Antibody mutations against a phage VRR-NUC domain protein

The starting design is an antibody Fv set against a VRR-NUC domain containing protein from an uncultured Caudovirales phage.

Target: MNVKTFKKTYKKSVPKPKNAPESEANQQEIVIKYLRLAYPHALYCASAGGMRTSYLQAIKMKRTGYVKGFPDLFIYEPNQDYHGLAIEMKKEKKGVASPEQKSWQEQLRNRGYASYICKGSEEAIKVIDEYFNS

Starting design: VH: QVKLVESGGGVVQPGRSLRLSCEASGFRVLLHYLHWVRQAPGKGLEWVAVISEVDGDTYYADSVKGRFTISRDNSKNTVFMQMDSLRAEDTAVYYCHRAIESDDIVKYYWGQGTLVTVSS VL: DIQMTQSPSTLSASVGDRVTITCRASQFISNSLAWYQQKPGKAPKLLIYKASNLYSGVPSRFSGSGSETHFTLTISSLQPDDVATYYCQERYSYPLTFGQGTKVEIK

Predicted complex (target, then binder):
Amino acid sequence: MNVKTFKKTYKKSVPKPKNAPESEANQQEIVIKYLRLAYPHALYCASAGGMRTSYLQAIKMKRTGYVKGFPDLFIYEPNQDYHGLAIEMKKEKKGVASPEQKSWQEQLRNRGYASYICKGSEEAIKVIDEYFNS
Amino acid sequence: QVKLVESGGGVVQPGRSLRLSCEASGFRVLLHYLHWVRQAPGKGLEWVAVISEVDGDTYYADSVKGRFTISRDNSKNTVFMQMDSLRAEDTAVYYCHRAIESDDIVKYYWGQGTLVTVSS
Amino acid sequence: DIQMTQSPSTLSASVGDRVTITCRASQFISNSLAWYQQKPGKAPKLLIYKASNLYSGVPSRFSGSGSETHFTLTISSLQPDDVATYYCQERYSYPLTFGQGTKVEIK
Repeated sequence: MNVKTFKKTYKKSVPKPKNAPESEANQQEIVIKYLRLAYPHALYCASAGGMRTSYLQAIKMKRTGYVKGFPDLFIYEPNQDYHGLAIEMKKEKKGVASPEQKSWQEQLRNRGYASYICKGSEEAIKVIDEYFNS
Repeated sequence: QVKLVESGGGVVQPGRSLRLSCEASGFRVLLHYLHWVRQAPGKGLEWVAVISEVDGDTYYADSVKGRFTISRDNSKNTVFMQMDSLRAEDTAVYYCHRAIESDDIVKYYWGQGTLVTVSS
Repeated sequence: DIQMTQSPSTLSASVGDRVTITCRASQFISNSLAWYQQKPGKAPKLLIYKASNLYSGVPSRFSGSGSETHFTLTISSLQPDDVATYYCQERYSYPLTFGQGTKVEIK
């Protein structure tokens, strides 16, 4: 499936209920499918920090270097203005960044990374496209 | 190359409206903070408004709040400023301005400016 | 809002002189201060960012210092090309306020 077909098929086959936005996990899966299709050579990794884990596994994550608020998706591809792209996924209309997420955004921007909060998969896909076209 | 081109200036009577445009090339307006800064003839610089990256949050100087609206059309790669209820004190050259400022990446860009004259 | 007060308003000096312009903030702004040079009919040009960092392509005779509320732009040896108006701007919080400007002239 090519990029144009993905965009047409996604918009036609995924209705947008007015009062029932997609979950963050569902939206991120759509973004990852798009990223793999449109930018197959881009180096990226998603964070597991927002996944439900046991109490003991959460402690182990912190001991092994996870820092609360780390972005949901990090794209390790530079453009003309930035060293890389961090995306924090939020639910459409009601997503609010936590203090930890805002702190990560500021610190990344200070270090020359692009860092955006994206409300929904459609916004994230647009940001990714604009980033690679910059 | 990064370029910012303002347009839409002119001569108008007090109480009328104008819409300024800032067309960008060499970067995408969605991904950056874009500012308007103005300078009245023979006077200093005054920051007017900003639209934020992606979120599109807006902030205004008190002197224009409620009268001016900054907006963005990503498909045209253009930032606008709708100026309503214009006053003589709004007479100025209006500059479009983009800045990136980090520890190791600093890039400041200005347009050439567009003149707005508000007079009877 | 943060008020930025520049002094002097006008400065006349000879070529080779050391020139100092000051800028004071009405509130704490950390080091979030920019200095600009503007010549008639032109957009401002950035000289100094974050109070003390020289912007790329700016001659080394320009320097900035200060923090918190008191800031200084220095031209170590004034040149004819430096005839311009100079502005400080705080970049700490919206609205991003400019000083009123300092016009530098050669005697």

Binder residues are marked HC (heavy chain) or LC (light chain) and numbered sequentially along each chain; unmarked residues are the target's. All structures and binding outcomes here come from computation, not experiment.

The HC loops make the starting interface. CDR-H1 and CDR-H2 lie against strand residue Tyr116 and the helix bearing Glu123, Lys126, Val127, Glu130 and Tyr131. CDR-H3 meets the loop from Gln80 to His83, along with Asn110 and Gly112. Each variant is compared with the template, the best design so far.

1. HC Val54, in CDR-H2, packs against Tyr116, Glu123 and Val127. True or false: isoleucine in place of HC Val54 is predicted to favor binding. Result: False; it strongly disfavors predicted binding, and the template stays. The variant has no reliable pose, and the contacts do not explain why one extra carbon costs so much here.

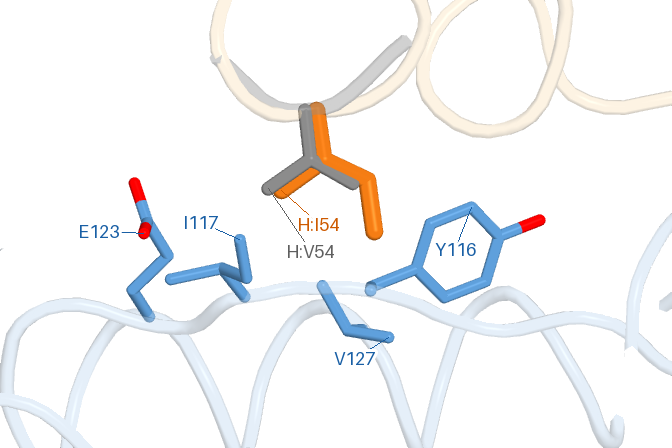
Isoleucine (orange) in place of HC Val54 (gray), overlaid on the template's pose near target residues Tyr116, Glu123 and Val127 (blue). The close-ups each come from a single predicted structure, whose polar contacts are dashed; a bond that most other predictions lack is treated as absent in the text.

2. HC Leu31, in CDR-H1, hydrogen-bonds to Tyr116 through its backbone and nestles against Tyr116, Val127, Glu130 and Tyr131. Is isoleucine in place of HC Leu31 a predicted gain or loss? Result: Seemingly a large loss. No dependable pose emerges. Isoleucine branches nearer the backbone, so this largely hydrophobic patch may need leucine's shape as well as its greasiness.

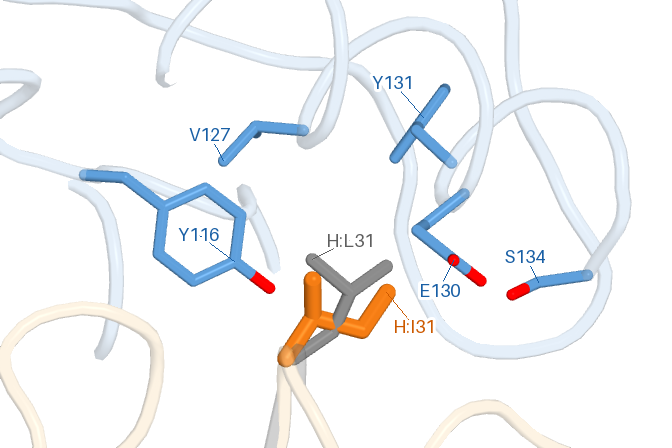
Isoleucine at HC 31, overlaid on the template's pose near Tyr116, Val127, Glu130 and Tyr131.

3. HC Val54 rests on Tyr116, Glu123 and Val127, HC Asp55 grazes Ile117, and HC Asp103 in CDR-H3 shares a backbone-to-backbone hydrogen bond with Asn110. What happens with isoleucine in place of HC Val54, asparagine in place of HC Asp55 and arginine in place of HC Asp103? Result: Predicted binding increases, and all three mutations enter the template. HC Ile54 touches Tyr116 and Glu123, while HC Asn55 makes no lasting contact. HC Arg103 keeps the backbone bond and packs against Asn110 and Arg111, despite sharing the latter's charge. HC Arg28 also reaches Asn133. Added packing may help, but no single mutation can be credited, and isoleucine's effect evidently depends on its company.

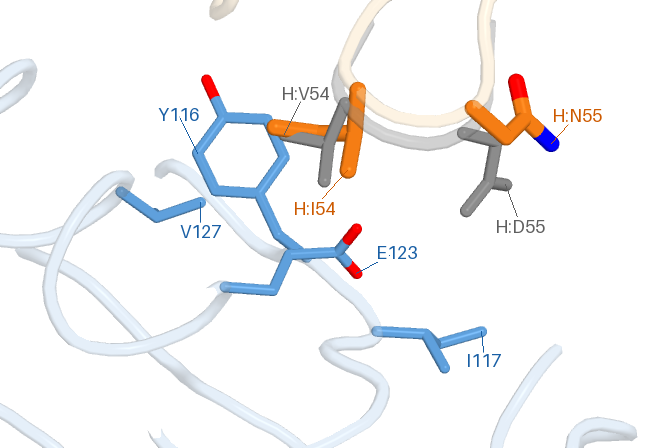
HC Ile54 and HC Asn55, with Tyr116, Ile117, Glu123 and Val127.

4. HC Ile100, in CDR-H3, lies against Asp81 and Tyr82. Is valine in place of HC Ile100 worth pursuing? Result: No, it is predicted to bind worse. Valine touches only Tyr82, although HC Ile54 picks up Val127. The shorter side chain probably gives up packing without offering a polar bond in return.

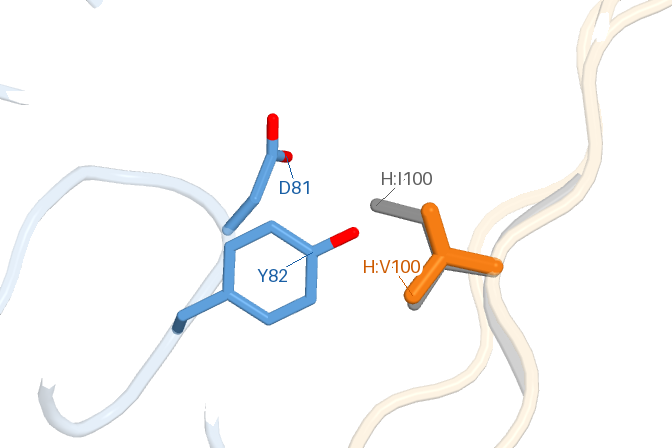
Valine at HC 100, with Asp81 and Tyr82.

5. HC Arg98, in CDR-H3, forms a salt bridge with Asp81. True or false: isoleucine in place of HC Arg98 is predicted to favor binding. Result: False; predicted binding falls sharply, and the pose becomes uncertain. A hydrocarbon side chain cannot pair with a carboxylate, which suggests that this bridge is an anchor.

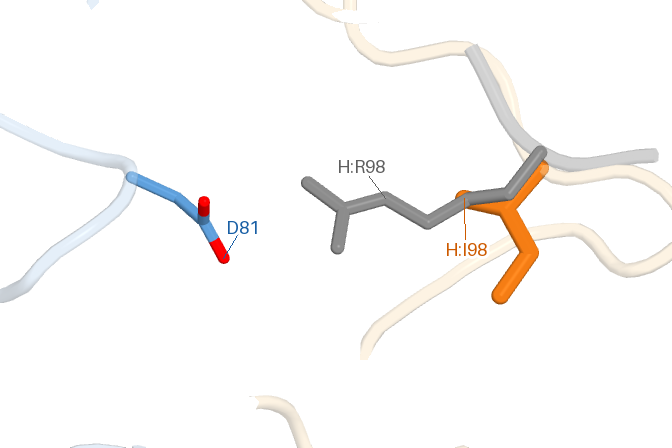
Isoleucine at HC 98, with Asp81.

6. HC Leu30, in CDR-H1, leans on helix residues Lys126 and Glu130. Is tryptophan in place of HC Leu30 a predicted gain or loss? Result: Seemingly a heavy loss, with no trustworthy pose. Leucine can lie along the carbon stems of these charged residues, whereas a broad, rigid indole may not fit.

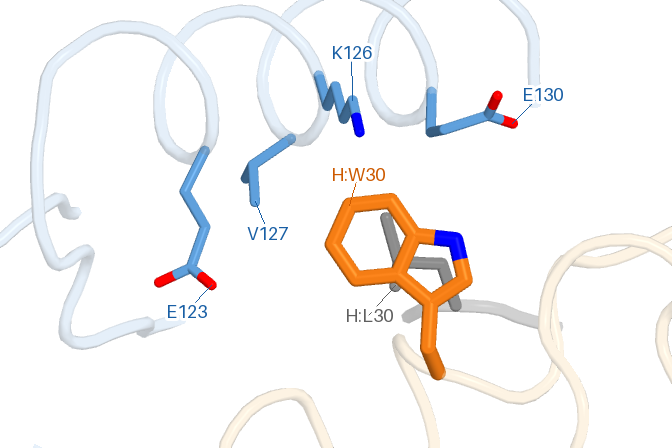
Tryptophan at HC 30, with Glu123, Lys126, Val127 and Glu130.

7. HC Ile100 contacts Asp81 and Tyr82. What happens with proline in place of HC Ile100? Result: Predicted binding decreases greatly, and the variant finds no convincing placement. Proline restricts the backbone and removes its amide hydrogen, which may distort CDR-H3.

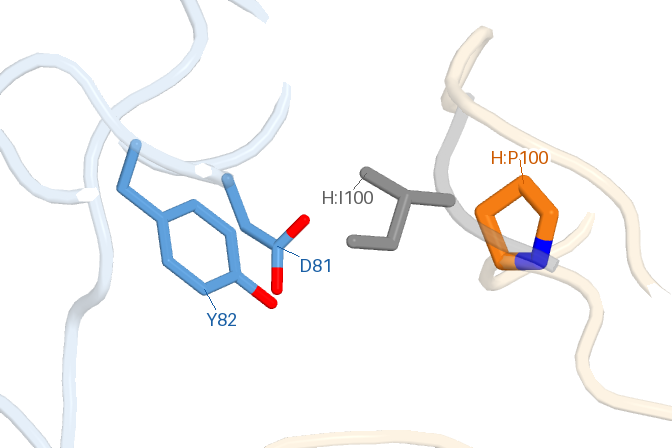
Proline at HC 100, overlaid on the template's pose near Asp81 and Tyr82.

8. HC Leu34, in CDR-H1, has no consistent contact with the target. Is isoleucine in place of HC Leu34 worth pursuing? Result: Yes, it is predicted to bind better and joins the template. Isoleucine also stays clear of the target, so contacts cannot explain the gain. It may support the loop from within the antibody.

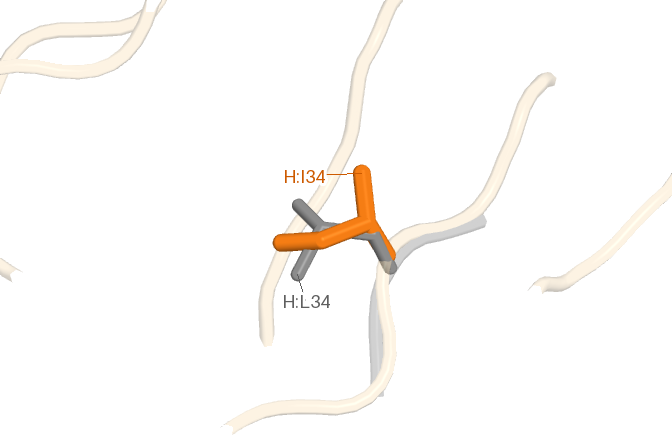
Isoleucine at HC 34, with no target residue close enough to draw.

9. HC Tyr33, also in CDR-H1, makes no stable target contact. True or false: proline in place of HC Tyr33 is predicted to favor binding. Result: True, and the mutation is carried forward. Proline forms no lasting contact either. It might stiffen the loop in a useful shape, though the contacts offer no evidence of this.

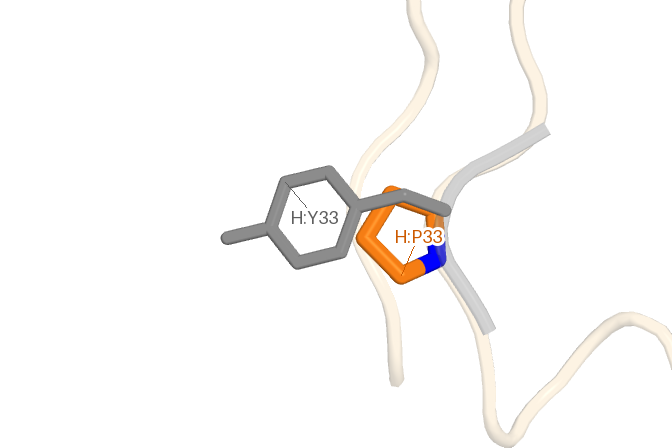
Proline at HC 33, with no target residue in range.

10. HC Gly26, in CDR-H1, hydrogen-bonds to Gln80 through its backbone. Is aspartate in place of HC Gly26 a predicted gain or loss? Result: Seemingly neither, so glycine stays. The bond persists, presumably because it needs no particular side chain.

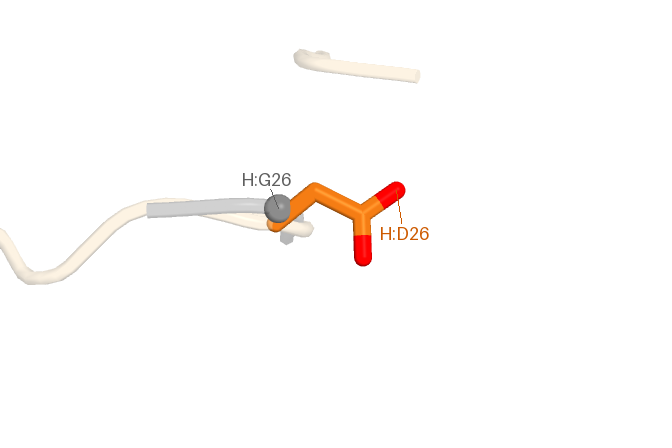
Aspartate at HC 26, with no target residue near enough to show.

11. HC Leu31 sits among Tyr116, Val127, Glu130 and Tyr131, its backbone bonded to Tyr116. What happens with asparagine in place of HC Leu31? Result: Predicted binding drops steeply, leaving no reliable pose. Asparagine resembles leucine in outline but is polar. Together with the isoleucine variant, this suggests that both shape and hydrophobicity matter.

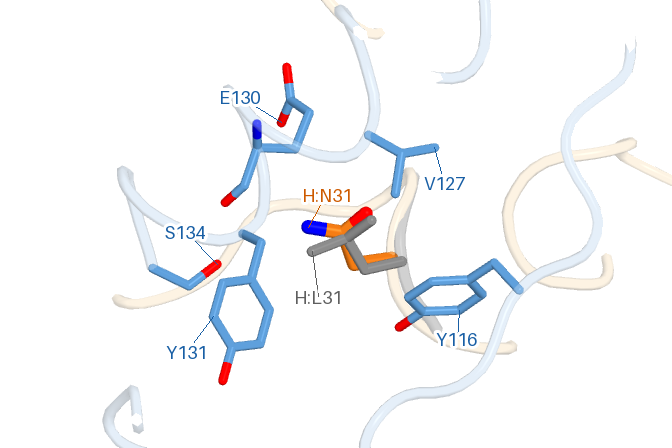
Asparagine at HC 31, overlaid on the template's pose near Tyr116, Val127, Glu130 and Tyr131.

12. HC Leu30 touches Lys126 and Glu130, HC Arg103 bonds to Asn110's backbone and packs against Asn110 and Arg111, and HC Asp104 hydrogen-bonds to His83. Is a variant with serine in place of HC Leu30, proline in place of HC Arg103 and serine in place of HC Asp104 worth pursuing? Result: No, it is predicted to bind far worse, with no settled pose. The serines shorten two contacting side chains, and proline cannot donate a backbone hydrogen bond. Any of these could be responsible.

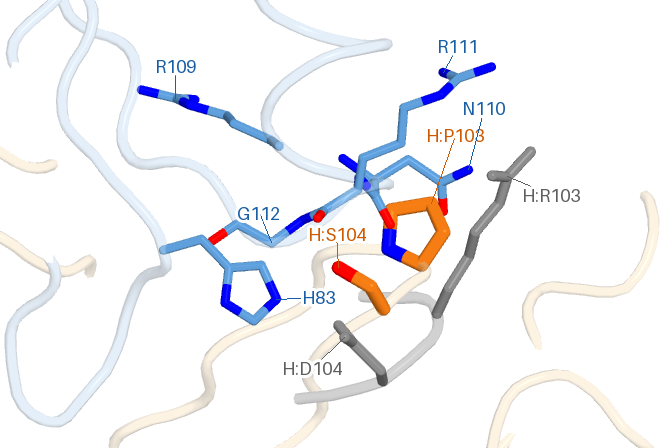
HC Pro103 and HC Ser104, overlaid on the template's pose near His83, Asn110 and Arg111.

13. HC Ile100 packs against Asp81 and Tyr82. True or false: asparagine in place of HC Ile100 is predicted to favor binding. Result: False; predicted binding is about the same, and isoleucine stays. Asparagine hydrogen-bonds to Tyr82, which may repay the lost packing in a way valine cannot.

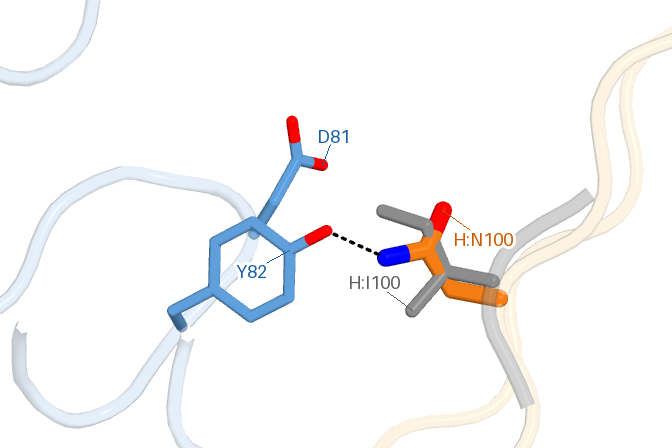
Asparagine at HC 100, with Asp81 and Tyr82.

14. HC Phe27, in CDR-H1, only brushes Gln80 and Asp81. Is tryptophan in place of HC Phe27 a predicted gain or loss? Result: Seemingly a wash, so the template stands. Tryptophan skims Gln80, and HC Ile105 loses touch with Gly112. The larger ring apparently finds little extra surface to use.

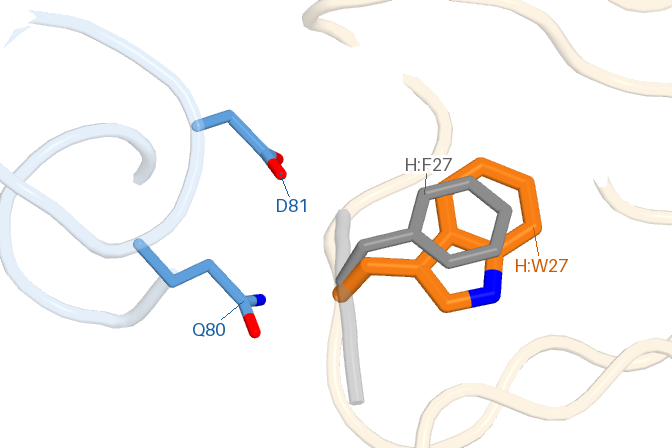
Tryptophan at HC 27, with Gln80 and Asp81.

15. HC Ser102, in CDR-H3, rests against Asn110. What happens with asparagine in place of HC Ser102? Result: Predicted binding decreases greatly. Asparagine hydrogen-bonds to Arg109's backbone and packs against Arg109 and Asn110, while HC Arg28 reaches Asn133. However, HC Arg103 stops packing against Asn110 and Arg111, and HC Asp104 loses its bond to His83. The larger residue probably displaces its neighbors.

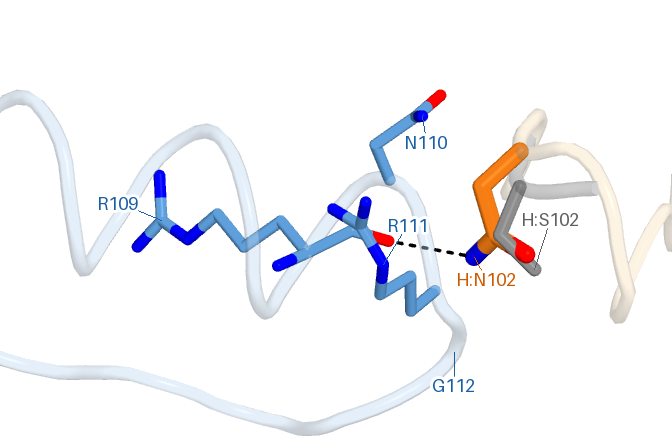
Asparagine at HC 102, with Arg109, Asn110, Arg111 and Gly112.

The best design is variant 9, carrying HC Pro33, HC Ile34, HC Ile54, HC Asn55 and HC Arg103. It is predicted to bind far better than the start, with moderate confidence in the interface, which now includes a hydrogen bond from LC Lys50 to Asn110.

Final design: VH: QVKLVESGGGVVQPGRSLRLSCEASGFRVLLHPIHWVRQAPGKGLEWVAVISEINGDTYYADSVKGRFTISRDNSKNTVFMQMDSLRAEDTAVYYCHRAIESRDIVKYYWGQGTLVTVSS VL: DIQMTQSPSTLSASVGDRVTITCRASQFISNSLAWYQQKPGKAPKLLIYKASNLYSGVPSRFSGSGSETHFTLTISSLQPDDVATYYCQERYSYPLTFGQGTKVEIK

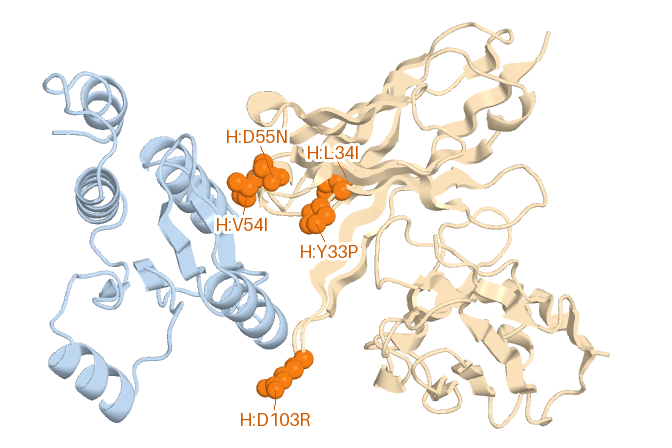
The final complex, with the target pale blue, the binder pale orange and the mutated side chains as orange spheres.

For this target, the predictions favor leucine at HC 31 against the Tyr116, Val127 and Tyr131 patch, leucine at HC 30 along the helix, and arginine at HC 98 opposite Asp81. HC 100 suits either isoleucine's packing or asparagine's hydrogen bond to Tyr82, and HC 102 appears to need a small residue. Away from the target, proline at HC 33 and isoleucine at HC 34 help, while HC Ile54 is favored only as part of a set with HC Asn55 and HC Arg103. Salt bridges from HC Arg28 to Glu130, HC Glu53 to Arg109 and HC Lys107 to Asp81 persist but are not tested.

The predictions disfavor a bulky ring at HC 30, a polar or differently branched residue at HC 31, losing the charge at HC 98, valine or proline at HC 100, and new contacts at HC 102 that cost its neighbors theirs.